A nanobody against the sorbitol-specific PTS IIB N-terminal component

The chemical problem at this site was to cover an aromatic ring while satisfying the polar groups around it. On the target, the N-terminal IIB component of the sorbitol (glucitol) phosphotransferase system, a phenylalanine lay among glycine-rich loops that offered mostly backbone, with charged side chains nearby. All structures and changes in binding described here came from computation, not experiment.

Target sequence: MAFNKVKIVKGSGGWGGPLIIEPTEKKNKVVYVTGGAKPETAVKIAELTGCELIDGFSQGVKDDEIACVIINCGGTLRCGIYPQKKIPTINIMKTGKSGPLAMFIKEDIYVSGVKPTNVEQL

Starting nanobody: QLQLVESGGGLVQAGGSMRLSCAASGFTQNAIAGWHRQAPGKQRELVAKILGDETWYDDSVKGRFTISRDNTKNTVYLQMNSLKVEDTAVYYCAANDDKEGEIKLYWGQGTQVTVSS

In silico complex, binder last:
């Protein structure tokens, strides 16, 4: 199936972005890595892009198949794990450049405070 | 070296309680940890997960099972109350950590839980 691009902008009080997510036949997975229920933001991104939505705790996903990762991080090491890997990272918390891996958290790879209304199909 | 070792399984009467433990070494307190289970002939299913203060439970166990974590012992627990025969399964401890270019789950060897009527 064809994929769509989305633009993701920071939410109120957020940091980073905007990010452009452009899935391909290879990079066609939207993965959430959270401790809680499926985030609405992850659902919206998957719906608009046409990507497969995956709970990263239910199955493994190869980095080169990931279009973007959704996290829920308040300033721990987890905020920077995927930015360090150069994977577009969407944090549903407002947390900015913070935590032990902050050196990898940059505006062109990370955006925070993101709600479904901050995701726009291009 | 990342390692997960489960313990605490066994035979229990329906309505009873049991606590599973997972000794985790090499994982940070910020890793997602949790439990999957697999009944004979069924696919492995996620039962509960924990990350910091966030928890999630499958509907089939909500209100009966409680996941918790003791970071001083690097141990994850699953307290199982009001056990039912359908909870019979091998329970696997799992943790998420990144390695070699994929989001990867690490697994323990599993511990059998058998609930008799």
């Amino acid at each position: 199936m064809a994929f769509n691009k989305v633009k993701i902008v920071k939410g109120s009080g957020g940091w980073g972005g905007p990010l452009i997510i452009e899935p391909t036949e290879k990079k066609n997975k939207v993965v959430y890595v959270t401790g809680g229920a499926k985030p609405e933001t992850a659902v919206k991104i998957a719906e608009l892009t046409g990507c497969e939505l995956i709970d990263g705790f239910s199955q493994g996903v190869k980095d080169d198949e990931i279009a973007c990762v959704i996290i829920n991080c308040g300033g721990t090491l987890r905020c920077g794990i995927y930015p360090q890997k150069k994977i577009p990272t969407i944090n549903i918390m407002k947390t900015g450049k913070s935590g032990p891996l902050a050196m990898f958290i940059k505006e062109d790879i990370y955006v925070s405070g993101v709600k479904p209304t901050n995701v726009e199909q291009l | 070296q990342l390692q997960l070792v489960e313990s605490g399984g066994g035979l229990v009467q329906a309505g009873g309680s049991m606590r599973l433990s997972c000794a985790a070494s090499g994982f940070t307190q910020n890793a997602i940890a949790g439990w999957h289970r697999q009944a004979p002939g069924k696919q492995r299913e996620l039962v509960a997960k924990i990350l910091g203060d966030e928890t999630w439970y499958d509907d089939s166990v909500k209100g009966r099972f409680t996941i918790s974590r003791d970071n001083t012992k690097n141990t994850v627990y699953l307290q199982m109350n009001s056990l039912k025969v359908e909870d019979t399964a091998v329970y696997y401890c799992a943790a998420n950590d990144d390695k070699e270019g994929e989001i990867k789950l690490y697994w323990g060897q599993g511990t059998q839980v058998t609930v008799s009527s």

Numbering is sequential along each chain and follows no antibody scheme. In the starting model, binder Ile32, His36, Leu46, Lys49, Ala94, Asn96 and Leu105 surrounded target Phe57. CDR2 lay along the target loop from Thr34 to Ala37, and CDR3 paired its backbone with target Val61 and Asp63. Each mutant was compared with the parent sequence, meaning the best design up to that point.

1. The prediction for Ile32Phe was a setback. In CDR1, the isoleucine had rested against target Val33, Thr34 and Phe57, whereas the mutant could not be placed reliably. Phenylalanine is also hydrophobic, so the size or shape of its ring was the likely difficulty.

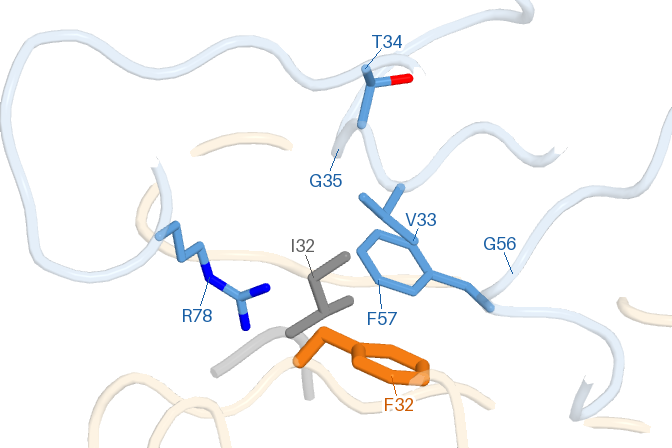
Ile32Phe is shown with the old side chain in gray, the new one in orange and target residues, including Val33, Thr34 and Phe57, in blue. Dashes in these pictures mark polar contacts in a single prediction; some don't hold up in repeat predictions, and the text doesn't count them.

2. With Ile32Glu, the binder was predicted to hold the target far less firmly. Again no dependable binding geometry emerged. A carboxylate beside target Val33 and Phe57 would be costly to strip of water, which may explain why it fared worse than the ring.

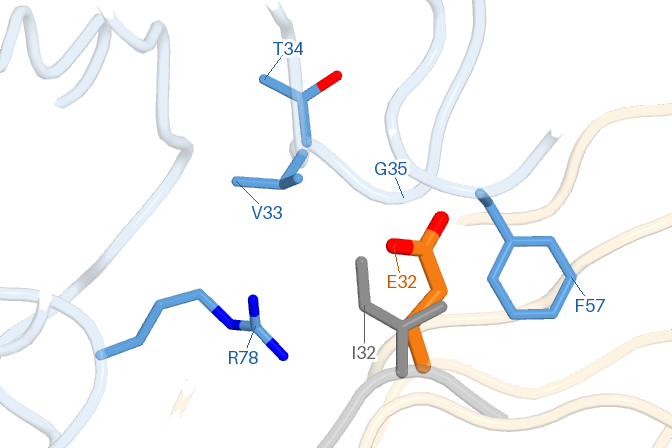
Ile32Glu is shown with target Val33, Thr34, Gly35, Phe57 and Arg78.

3. Consider Trp56Pro, which greatly worsened computed binding. This CDR2 tryptophan had covered target Gly36 and Ala37, and the mutant had no convincing placement. A flat indole suits a loop with so little side chain, and proline probably removed that cover, although it could also have distorted the binder's backbone.

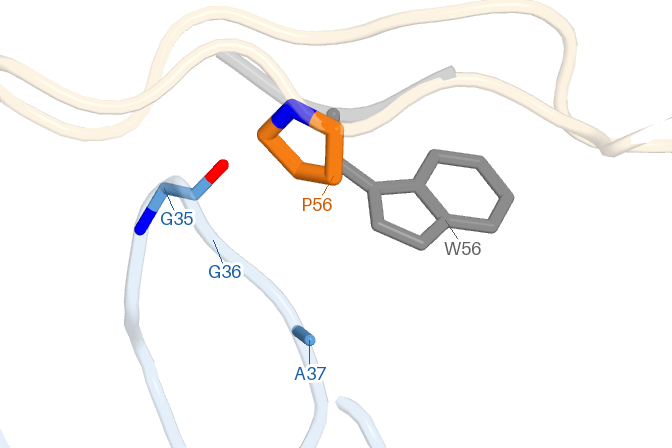
Trp56Pro is laid onto the parent's pose beside target Gly35, Gly36 and Ala37.

4. When Ala94Lys was introduced, the prediction was much tighter binding, and this mutant became the parent sequence. At the base of CDR3, alanine had only leaned on target Phe57, while lysine kept that contact and added a hydrogen bond to its backbone. A long hydrocarbon stem ending in a donor seemed well suited to doing both. Elsewhere, binder Asn30, Leu51 and Glu54 gained contacts, though Leu46 left target Phe57 and binder Lys49 lost its bonds to target Thr34 and Asp55.

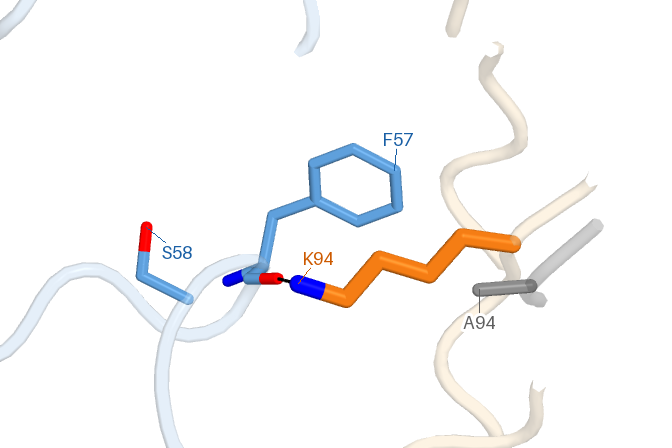
Ala94Lys is shown beside target Phe57 and Ser58.

5. Carrying Asn96Trp, the modelled complex appeared far less stable than that of the parent sequence. In the parent, this CDR3 asparagine had hydrogen-bonded to the backbone of target Gly56. The mutant gave no trustworthy pose, but an indole was plausibly too bulky for a position so close to the target's main chain.

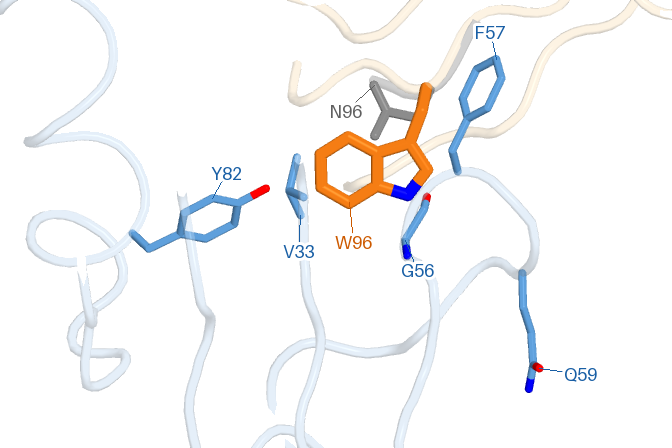
Asn96Trp is superimposed on the parent's pose near target Gly56, Phe57, Gln59 and Tyr82.

6. The modelled complex suggested that Lys99Arg tightened binding, and the replacement was carried forward. The backbone of this CDR3 lysine had bonded to target Lys85, yet arginine made no persistent contact. Binder Leu46 regained target Phe57 and binder Glu54 settled against target Gly36, so the benefit may have been indirect.

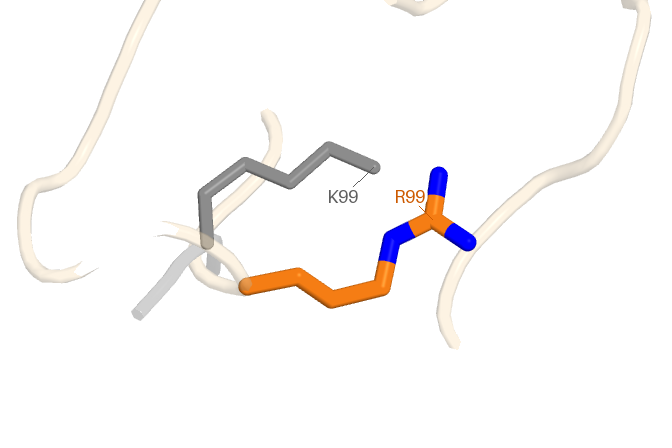
Lys99Arg is shown with no target residue close enough to draw.

7. For Lys94Gly, the computed result was a large setback. Glycine only grazed target Phe57 and lost the hydrogen bond to its backbone, while binder Ile103 no longer packed against target Val61. Removing the side chain apparently gave up both of lysine's contributions.

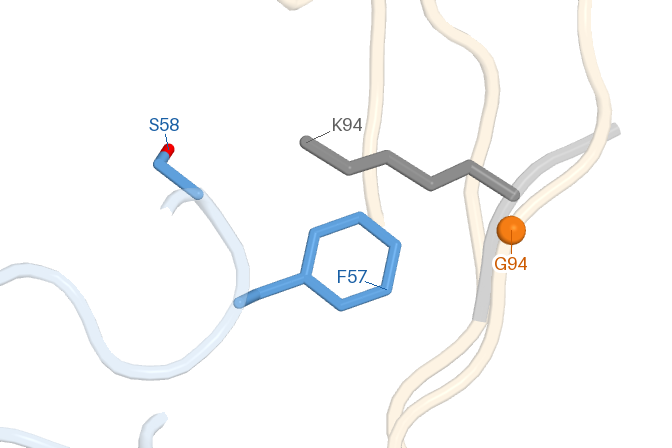
Lys94Gly is shown next to target Phe57 and Ser58.

8. With Leu105Asp, the binder was expected to grip the target less firmly. Late in CDR3, leucine had lain across target Phe57, Ser58 and Gln59, but aspartate found no lasting partner. The binder shifted, rearranging its CDR1 contacts and drawing its Leu51 off target Thr34. A short, charged side chain was presumably a poor substitute for a nonpolar cover.

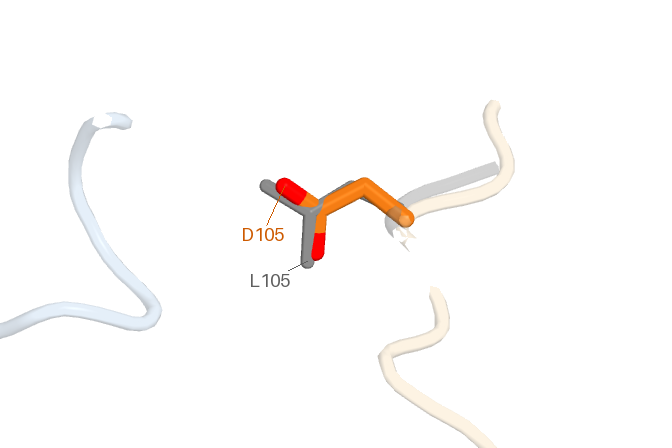
Leu105Asp is shown with the old binder laid onto the new pose and no target residue near enough to draw.

9. Next came Ala31Asn, which improved predicted binding and entered the parent sequence. Neither residue at this CDR1 position engaged the target consistently. Binder Ile103 traded packing against target Val61 for Gly56, but the contacts did not explain the gain.

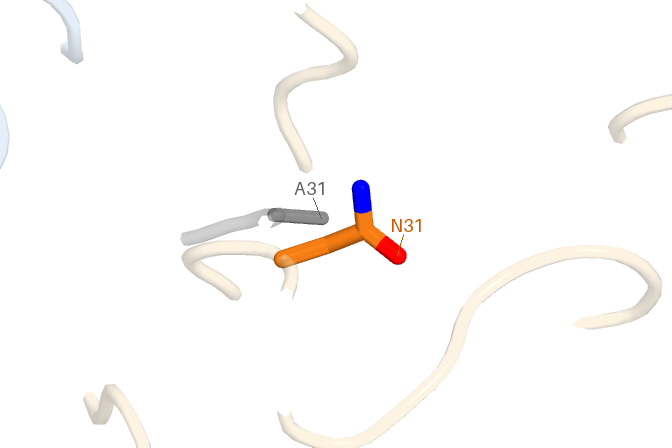
Ala31Asn is shown without target residues, none being within drawing range.

10. Introducing Lys94Leu gave much looser binding in the model. Leucine still lay against target Phe57, and binder Ile32 picked up target Thr34, but the hydrogen bond from position 94 was gone. Hydrophobic contact alone therefore seemed insufficient here.

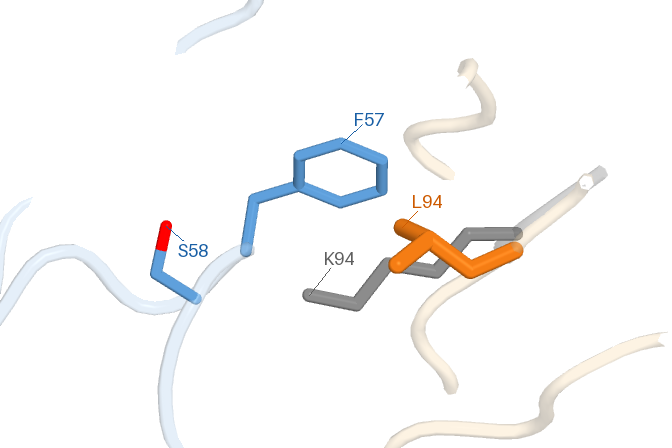
Lys94Leu is shown alongside target Phe57 and Ser58.

11. With Gly34Ala in place, the computed complex looked far less stable than the parent's. This CDR1 glycine had only brushed target Phe57, and alanine pressed more fully against it. However, binder Leu46 lost target Phe57, binder Lys49 lost its hydrogen bond to target Thr34, and binder Trp56 lost target Ala37. The added methyl probably took up space that the target's ring needed to seat properly.

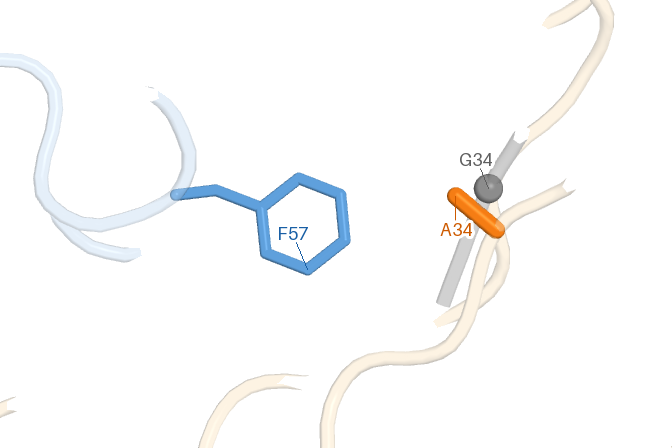
Gly34Ala is shown with target Phe57.

12. Modelling suggested that Gly101Asp left binding about the same, so the parent sequence was retained. Both residues joined CDR3 to target Asp63 through a hydrogen bond between main chains, which requires no particular side chain and probably explains the tolerance.

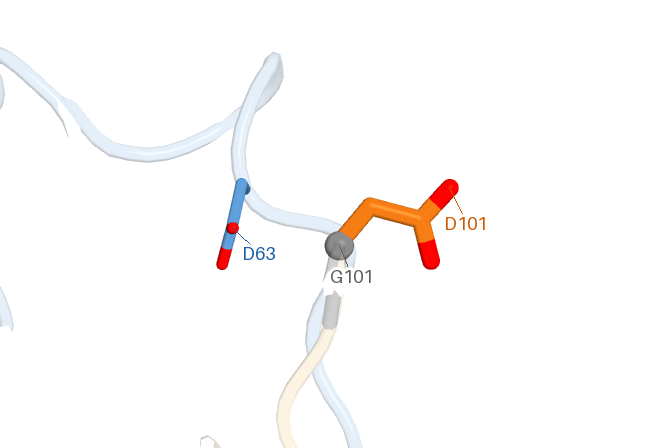
Gly101Asp is shown beside target Asp63.

13. The reversion Lys94Ala amounted to a large predicted setback. Alanine kept contact with target Phe57 but could not bond to its backbone. Binder His36 now made such a bond, apparently without compensating, while binder Glu54 lost its hydrogen bond to target Gly36 and binder Glu102 parted from target Lys62.

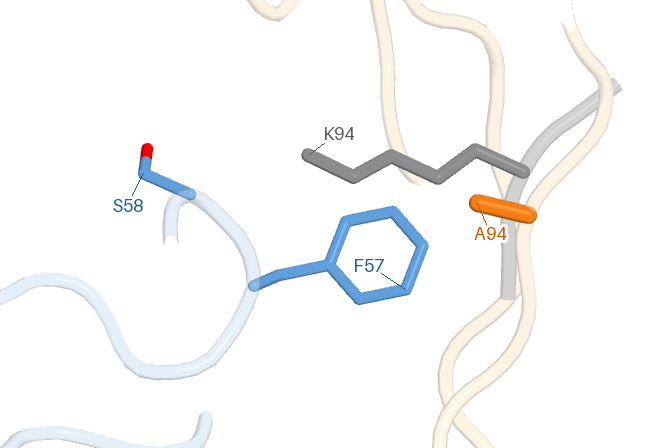
Lys94Ala is shown near target Phe57 and Ser58.

14. With Leu105Ser, the modelled binder held the target far less firmly. Of leucine's contacts with target Phe57, Ser58 and Gln59, serine retained only a glancing one with Phe57. New contacts from binder His36 and Trp56 did not make up the difference. As with aspartate, the likely cost was lost nonpolar surface.

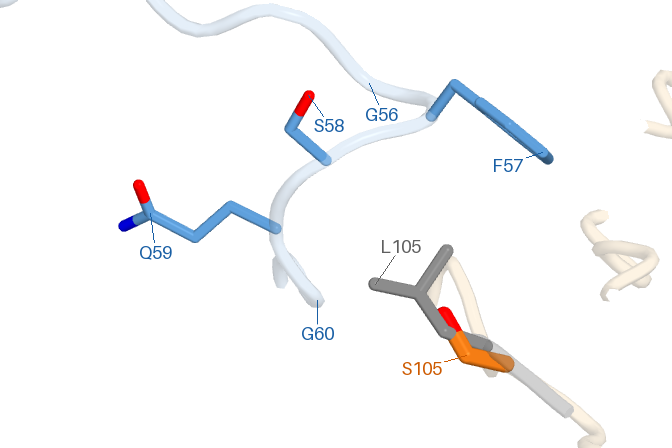
Leu105Ser is shown along the target loop from Gly56 to Gly60.

15. Take Gly101His, which left predicted binding essentially alone and was not carried forward. The main-chain hydrogen bond to target Asp63 survived, as it had with aspartate, supporting the idea that this position worked through its backbone.

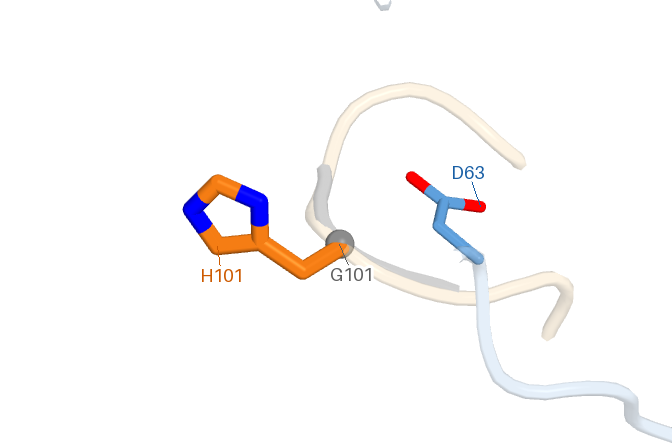
Gly101His is shown next to target Asp63.

16. When Lys94Thr was introduced, computed binding became much looser. Threonine scarcely reached target Phe57, and its hydroxyl, though a donor, presumably sat on too short a stem to bond to that backbone. Binder Asn30 and Asp98 also lost their hydrogen bond and salt bridge, respectively, to target Arg78.

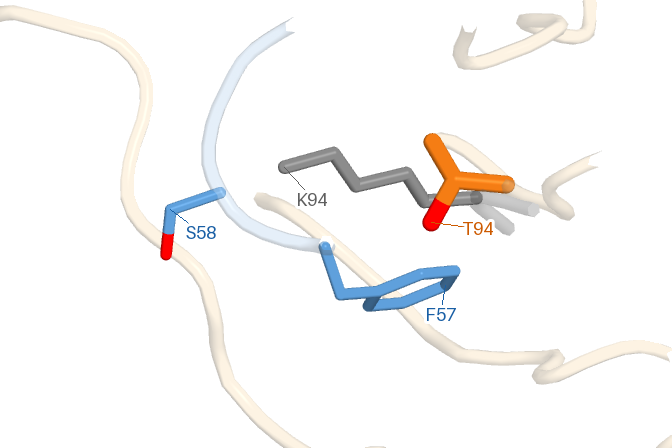
Lys94Thr is shown with target Phe57 and Ser58.

17. Carrying Lys94Gln, the predicted complex appeared less stable than that of the parent sequence. Glutamine preserved both the packing against target Phe57 and the bond to its backbone, which may be why it cost less than the other replacements of this lysine. The remaining deficit could reflect the missing charge, or the loss of packing between binder Leu105 and target Phe57 and between binder Asn30 and target Arg78.

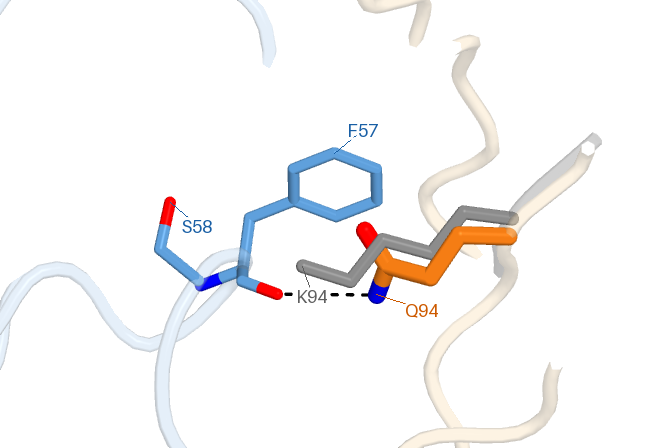
Lys94Gln is shown by target Phe57 and Ser58.

The best design overall was Ala31Asn/Ala94Lys/Lys99Arg, which had a confidently modelled interface and was predicted to bind far better than the start.

Final nanobody: QLQLVESGGGLVQAGGSMRLSCAASGFTQNNIAGWHRQAPGKQRELVAKILGDETWYDDSVKGRFTISRDNTKNTVYLQMNSLKVEDTAVYYCKANDDREGEIKLYWGQGTQVTVSS

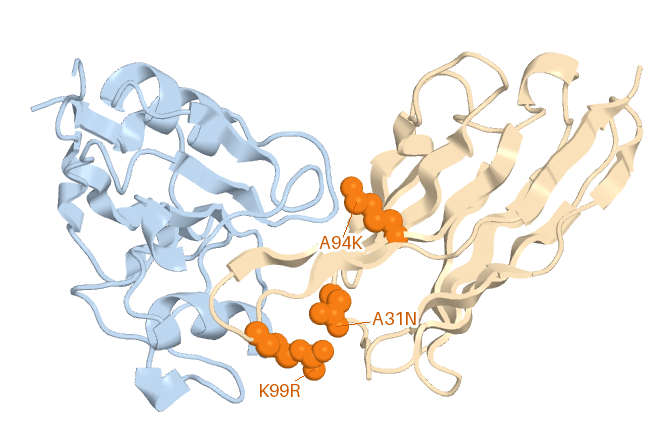
The whole final complex is shown with the target in pale blue, the binder in pale orange and the Ala31Asn/Ala94Lys/Lys99Arg side chains as orange spheres.

The predictions favored a binder that enclosed target Phe57 without crowding it and hydrogen-bonded to the nearby backbone. Binder position 94 called for a long side chain ending in a donor, with lysine ahead of glutamine and short or purely hydrophobic residues far behind. Around it, the models preferred aliphatic Ile32 and Leu105, a compact Asn96 and no side chain at Gly34. In CDR2, Trp56 covered the target's Gly36 and Ala37, while binder Lys49 and Glu54, which were never varied, bonded to the same loop. Binder Asn31 and Arg99 were favored without a clear structural reason, and position 101 accepted both replacements tried. The changes to avoid, by these predictions, were added bulk at binder positions 32, 34 and 96, an acid at 32, small polar or acidic residues at 105, and proline at 56.